# Mutating a minibinder against a Paenibacillus carrier domain

The target is a carrier domain-containing protein from Paenibacillus, possibly just one domain of it. Its binding site is mostly helical, with hydrophobic side chains among polar and charged ones.

Target sequence: MNRDAIEHEIAGIIQNMLKLPFVDADTDLIGETGVLDSLTVMRLLAEIERRYDFTLDEDDLTLDSISSIKRLAEWVIHSKQAGQ

Starting minibinder, 93 residues: SVVEEFEEQYEANKRTWKKLKKMVKRDKKEAKKMSGKERKKMEKLVKDFEESLKDTEKELNERRKVFGDLAKESKSPEEILEKYKERFPNVNN

A model of the two together, with the target as the first chain:
């Protein structure tokens, strides 16, 4: 799996959800400068599960892993490899 | 039906909400094992996200109630969806 491609796909999902002109791998998702509330995080995770065909396991997820697109892409890669 | 699809989505959202709540509870305990600036940054992130989760639960409950009321008073599935979207104009499903 290509990390840059996954980062780009996640950015596209967020851009569409929030109607934003630009989102990149360095965009903060949560926290003081974050663009997502928890409802949007839930919808993002559901779309990721659907798009990458795996089921969210909360034991593998941390606030750090959803804090940026880069971290979230890393989590997707590890989750896909582990769930196979 | 439109009503069944809404209830399925509500239940799926509620399951994910519960998973995030468990994640936050665990991260809160893990933050106490950190020290210095790292601990303080993580504790603030946990606190802010936990508060966001409480707001999301209220939103999910409100959306369910409004949809239910519209389902009772509307003449067609199209009317339900139109009025629901009017009430929640930025809803992404």
């Amino acid at each position: 799996m290509n990390r840059d491609a996954i980062e780009h796909e996640i950015a596209g999902i967020i851009q569409n959800m929030l109607k934003l002109p630009f989102v990149d791998a360095d965009t903060d998702l949560i926290g003081e400068t974050g663009v997502l509330d928890s409802l949007t995080v839930m919808r993002l995770l559901a779309e990721i599960e659907r798009r990458y065909d795996f089921t969210l396991d909360e034991d593998d997820l941390t606030l750090d892993s959803i804090s940026s697109i880069k971290r979230l892409a890393e989590w997707v890669i590890h989750s896909k490899q582990a769930g196979q | 039906s439109v009503v069944e699809e809404f209830e399925e989505q509500y239940e799926a959202n509620k399951r994910t909400w519960k998973k995030l709540k468990k994640m936050v509870k665990r991260d809160k305990k893990e933050a106490k094992k950190m020290s210095g600036k790292e601990r303080k940054k993580m504790e603030k992130l946990v606190k802010d996200f936990e508060e966001s989760l409480k707001d999301t639960e209220k939103e999910l409950n409100e959306r369910r109630k409004v949809f239910g009321d519209l389902a009772k008073e509307s003449k067609s599935p199209e009317e339900i969806l139109e009025k629901y979207k009017e009430r929640f104009p930025n809803v992404n499903n």

Nothing here is measured in a laboratory: every structure and outcome comes from computation. Each candidate mutates the incumbent, the best design so far, and its mutations are kept only if it ranks higher. Residues belong to the binder unless marked as the target's.

## F49E/L60A

Problem: What follows when helix 2 takes F49E/L60A?

Solution: The candidate ranks far worse, with no reliable binding mode. F49 lies against target I30, S38, V41, L63 and I66, a largely hydrophobic patch where a charge is probably costly. L60 only grazes target L39 and M42.

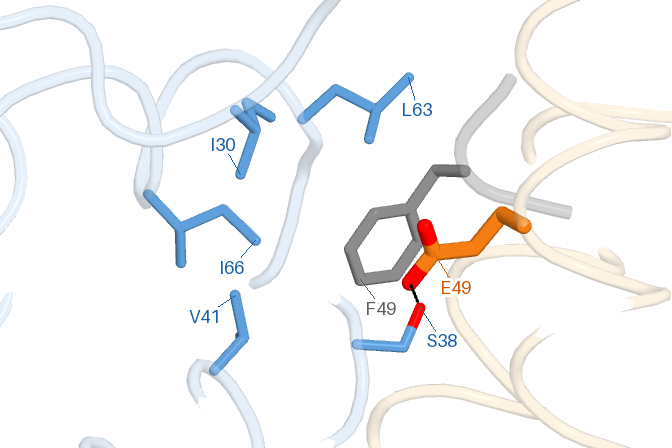
F49E, with the old side chain gray, the new one orange, and target I30, S38, V41, L63 and I66 blue. Dashes in these pictures mark polar contacts in a single prediction; the text counts only contacts that most of the models share.

## R26K/L53N

Problem: How does R26K/L53N, spanning helices 1 and 2, compare?

Solution: The ranking is about unchanged. R26 hydrogen-bonds to the backbone of target E58 and L61, and lysine keeps the latter bond. N53 gives up most of leucine's contact with target S38.

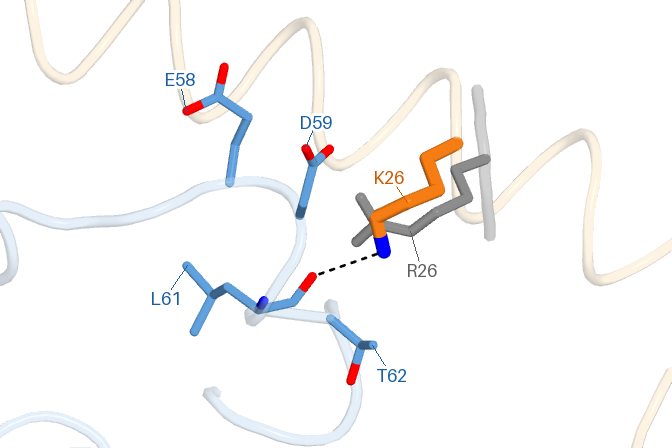
R26K beside target E58, D59, L61 and T62.

## K22R/R26F

Problem: What does K22R/R26F do on helix 1?

Solution: It ranks about level with the incumbent. R22 forms a salt bridge with target E58, while F26 trades arginine's backbone hydrogen bonds for packing against target T62. Gains and losses may cancel.

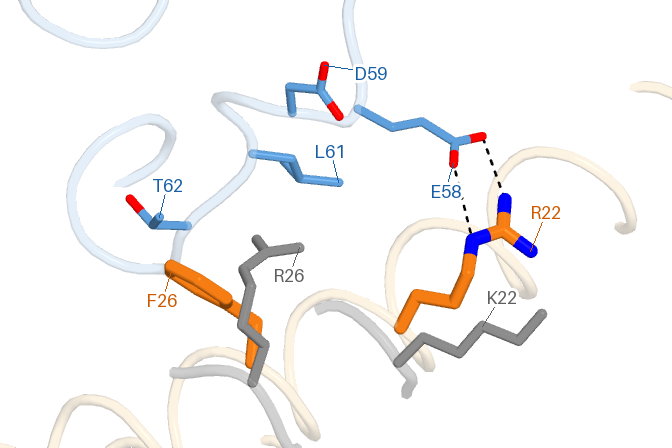
R26F and K22R near target E58, D59, L61 and T62.

## K19R/M23F

Problem: Does the calculation favor K19R/M23F, also on helix 1?

Solution: It strongly disfavors the pair. R19 makes salt bridges with target E49 and E58 but loses lysine's hydrogen bond to the backbone of target L56. M23 lies along target L61, T62 and L63, whereas F23 meets target E58, L63 and W75. A rigid ring may fit less well than flexible methionine.

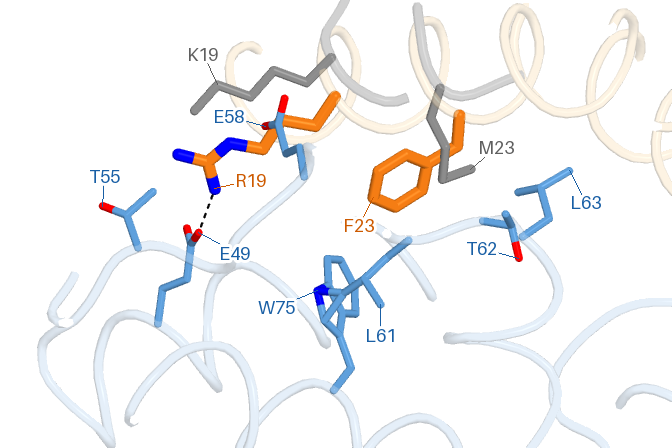
M23F and K19R among target E49, E58, L61, T62, L63 and W75.

## S52D/N90D

Problem: S52D/N90D adds acids to helix 2 and a loop. What is the effect?

Solution: The pair is predicted to strengthen binding and joins the incumbent. D52 keeps serine's hydrogen bonds with target S38 and adds packing there. Where N90 has no lasting contact, D90 forms a salt bridge with target R43. Either could supply the gain.

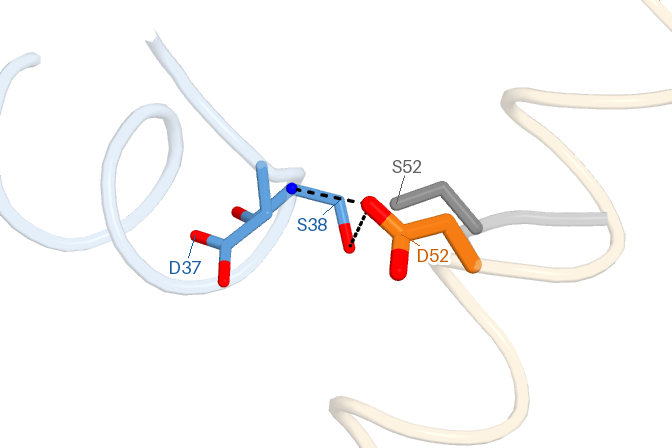
S52D beside target D37 and S38.

## M23Q/R26W

Problem: Where does M23Q/R26W, on helix 1, rank?

Solution: Far lower, and the binder cannot be placed with confidence. Polar glutamine probably suits target L61, L63 and I66 poorly compared with methionine. Tryptophan replaces arginine's backbone-binding group with a bulky ring, which may also contribute.

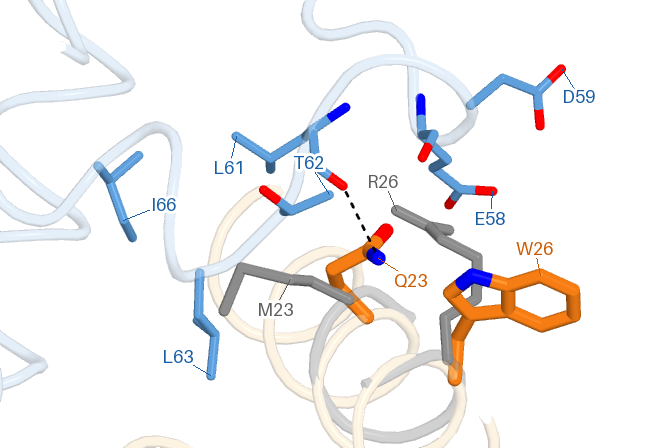
M23Q and R26W with target E58, D59, L61, T62, L63 and I66.

## D27F/F49I

Problem: How does D27F/F49I, across helices 1 and 2, fare?

Solution: Binding is predicted to weaken greatly, and the complex becomes uncertain. Phenylalanine's side chain cannot reproduce the hydrogen bond from D27 to the backbone of target L63. Isoleucine may be too small to cover target V41, L63 and I66 as F49 does.

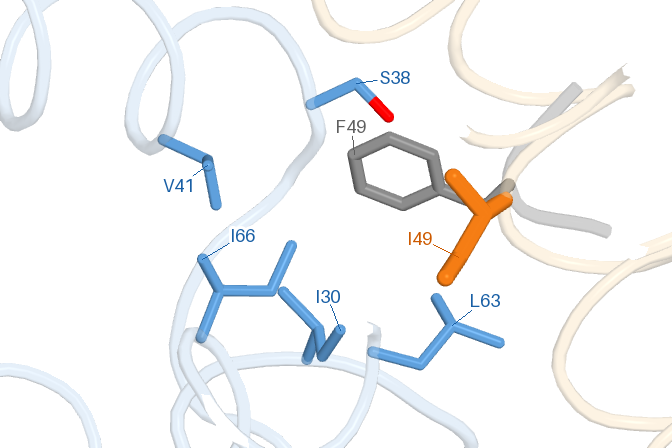
F49I facing target I30, S38, V41, L63 and I66.

## W17F/R26K

Problem: Does the conservative helix 1 pair W17F/R26K matter?

Solution: Yes, it ranks better and becomes the incumbent. The smaller ring of F17 still rests on target M42. K26 retains the hydrogen bond to the backbone of target E58 but loses that to target L61. These contacts do not explain the gain.

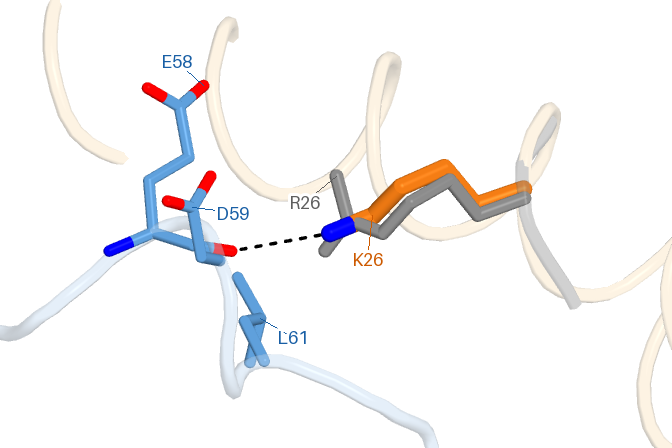
R26K near target E58, D59 and L61.

## M23Y/L60A

Problem: What comes of M23Y/L60A, on helices 1 and 2?

Solution: The candidate ranks far lower and has no dependable placement. Tyrosine may crowd methionine's seat among target L61, T62, L63 and I66, while alanine shortens a leucine that now contacts target M42.

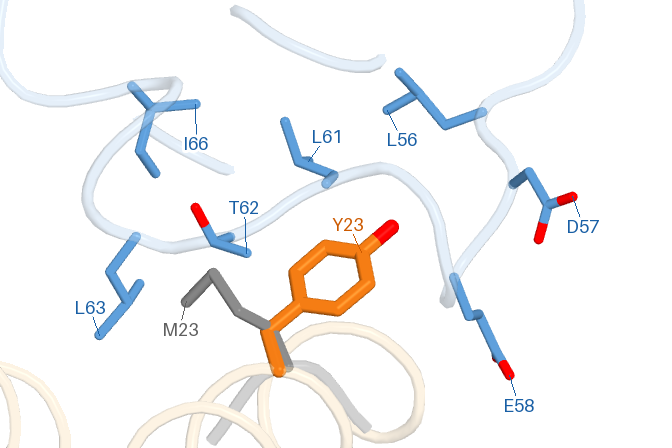
M23Y with target L56, E58, L61, T62, L63 and I66.

## F17L/F49Q

Problem: F17L/F49Q replaces a ring on each of those helices. How does it rank?

Solution: Much worse. L17 only brushes target M42. Q49 keeps contact with target L63 but leaves target S38 and V41, and nearby D52 loses its hydrogen bonds to target S38. The ring at 49 may help seat this stretch of helix.

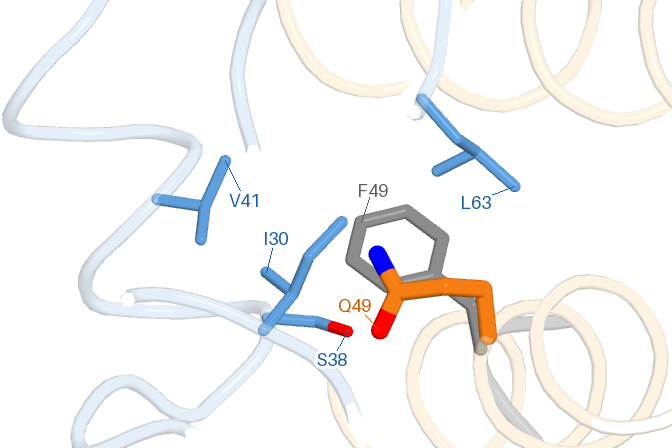
F49Q beside target I30, S38, V41 and L63.

## T16V/F49W

Problem: What is predicted for T16V/F49W, on helices 1 and 2?

Solution: The calculation favors it, and both mutations carry forward. Valine swaps threonine's hydroxyl for a methyl, keeping target M42 and L45 and adding target A46. Tryptophan keeps phenylalanine's partners and also reaches target I30 and I66. Both extend hydrophobic coverage, a plausible reason for the gain.

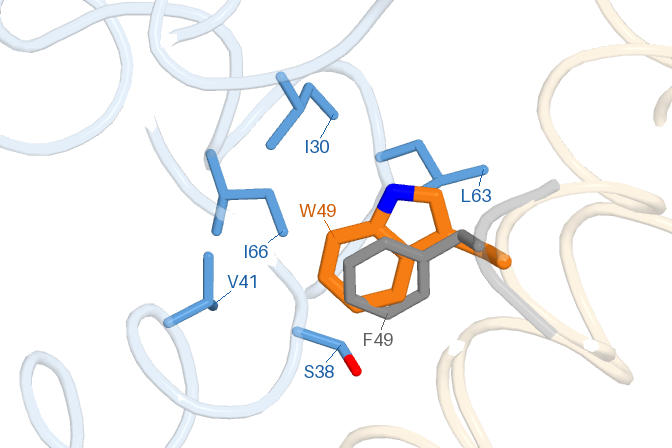
F49W with target I30, S38, V41, L63 and I66.

## K22L/L45F

Problem: How does K22L/L45F, on the same two helices, compare?

Solution: It ranks lower. F45 reaches beyond target L63 to target I30 and G31, but L22 cannot keep lysine's salt bridge with target E58. That loss may outweigh the added packing.

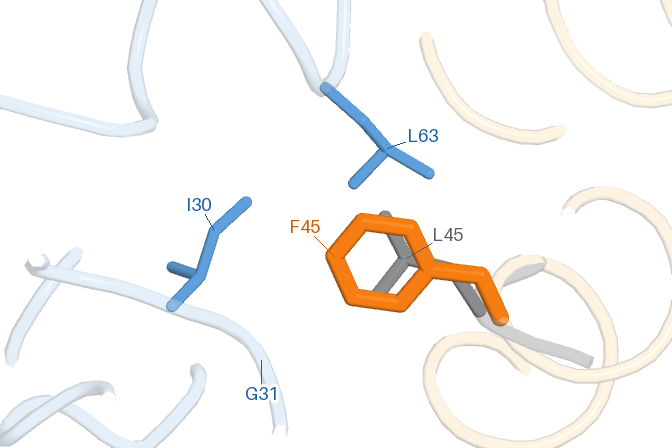
L45F near target I30, G31 and L63.

## V16L/L20K

Problem: What happens with V16L/L20K, a turn apart on helix 1?

Solution: Predicted binding weakens sharply, leaving no trustworthy arrangement. L20 sits on target V41 and M42, where lysine would probably bury a charge. Leucine may also overfill valine's space against target M42, L45 and A46.

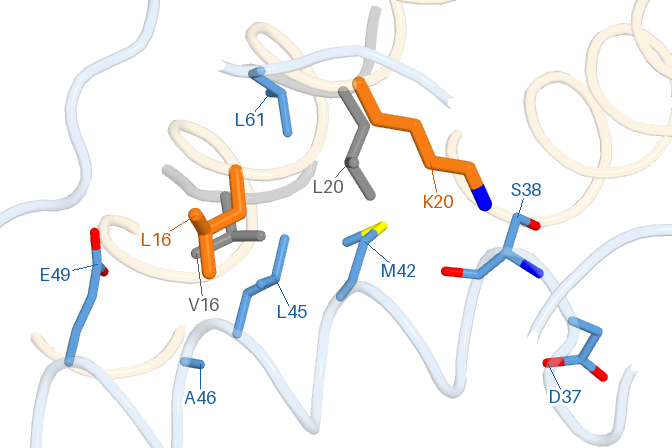
L20K and V16L among target S38, M42, L45, A46, E49 and L61.

## F17I/D27Y

Problem: Where does the helix 1 pair F17I/D27Y land?

Solution: It ranks far below the incumbent. I17 still meets target M42, and Y27 keeps aspartate's contacts with target T62 and L63, including the hydrogen bond. M23, K26 and L53 each lose an interaction, but the contacts do not readily explain so large a drop.

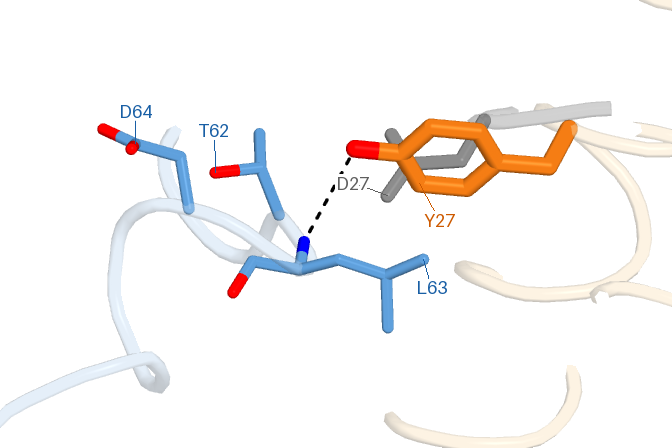
D27Y beside target T62, L63 and D64.

## D27I/E59I

Problem: D27I/E59I replaces acids on helices 1 and 2. What results?

Solution: The pair is predicted to weaken binding. I27 loses contact with target T62 and the hydrogen bond to the backbone of target L63, while I59 stays against target L39. D90 also loses its salt bridge with target R43. The missing polar interactions may be responsible.

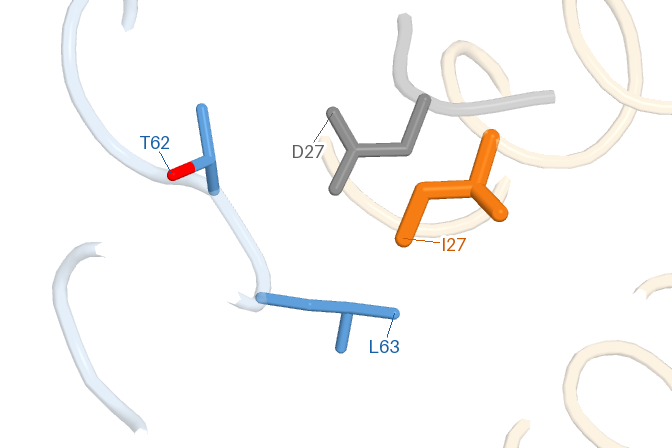
D27I with target T62 and L63.

## A12E/K83S

Problem: Does A12E/K83S, on helices 1 and 3, shift the ranking?

Solution: Yes, it ranks worse. A12 merely skims target A46, and E12, K83 and S83 have no persistent target contact, so the interface offers no clear explanation.

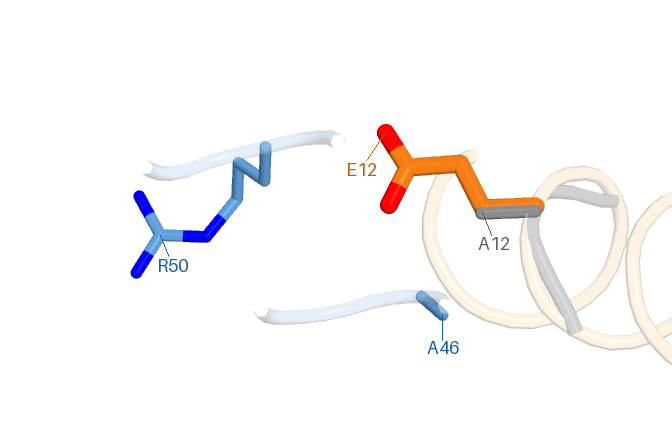
A12E near target A46 and R50.

## F17E/M42F

Problem: How does the calculation treat F17E/M42F, on helices 1 and 2?

Solution: The candidate is disfavored. Glutamate gives up most of the ring's contact with target M42, probably a poor partner for a charge. Binder position 42 makes only glancing contact with target L63, before and after.

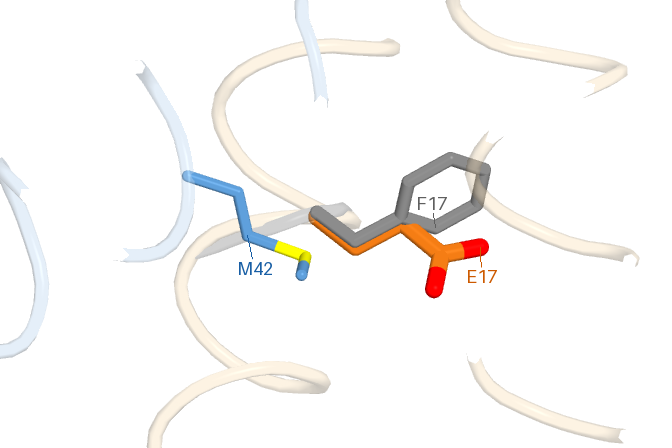
F17E beside target M42.

## L20F/K22L

Problem: What does L20F/K22L do on helix 1?

Solution: It ranks lower. F20 adds target L45 and L61 to leucine's partners, but F17 loses its packing against target M42, perhaps through crowding. K22L again removes the salt bridge with target E58.

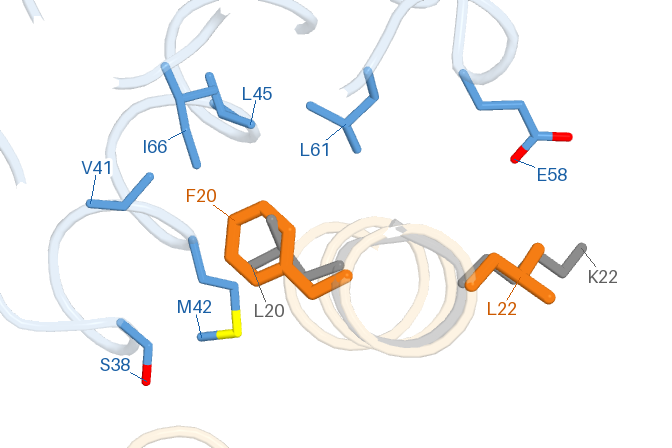
L20F and K22L with target V41, M42, L45, E58 and L61.

## The resulting design

The best design carries T16V/W17F/R26K/F49W/S52D/N90D. It ranks far above the start, with a confidently predicted interface.

Final sequence: SVVEEFEEQYEANKRVFKKLKKMVKKDKKEAKKMSGKERKKMEKLVKDWEEDLKDTEKELNERRKVFGDLAKESKSPEEILEKYKERFPDVNN

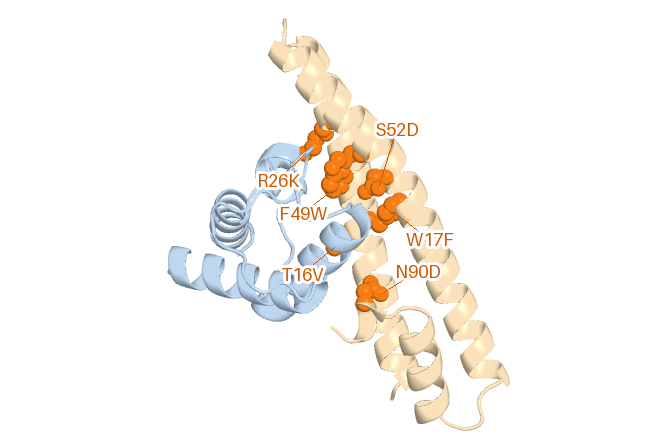
The whole final complex, with the target pale blue, the binder pale orange and side chains that differ from the start as orange spheres.

## What this target wants from a binder

Because the mutations come in pairs, preferences at single positions are inferences.

The predictions favor a hydrophobic center: a large aromatic at 49 over target I30, V41, L63 and I66, flexible methionine at 23 along target L61 to L63, and V16, F17 and L20 around target M42.

Around that center, they favor polar partners. D52 and T56 hydrogen-bond to target S38, and D27 to the backbone of target L63. K19, K22 and D90 pair with target E49, E58 and R43, respectively. Position 26 appears more tolerant, with lysine in the best design.

The calculation disfavors candidates that put polar or smaller residues at 49, rings or glutamine at 23, charge at 17 or 20, hydrophobic residues at 27, or leucine at 22.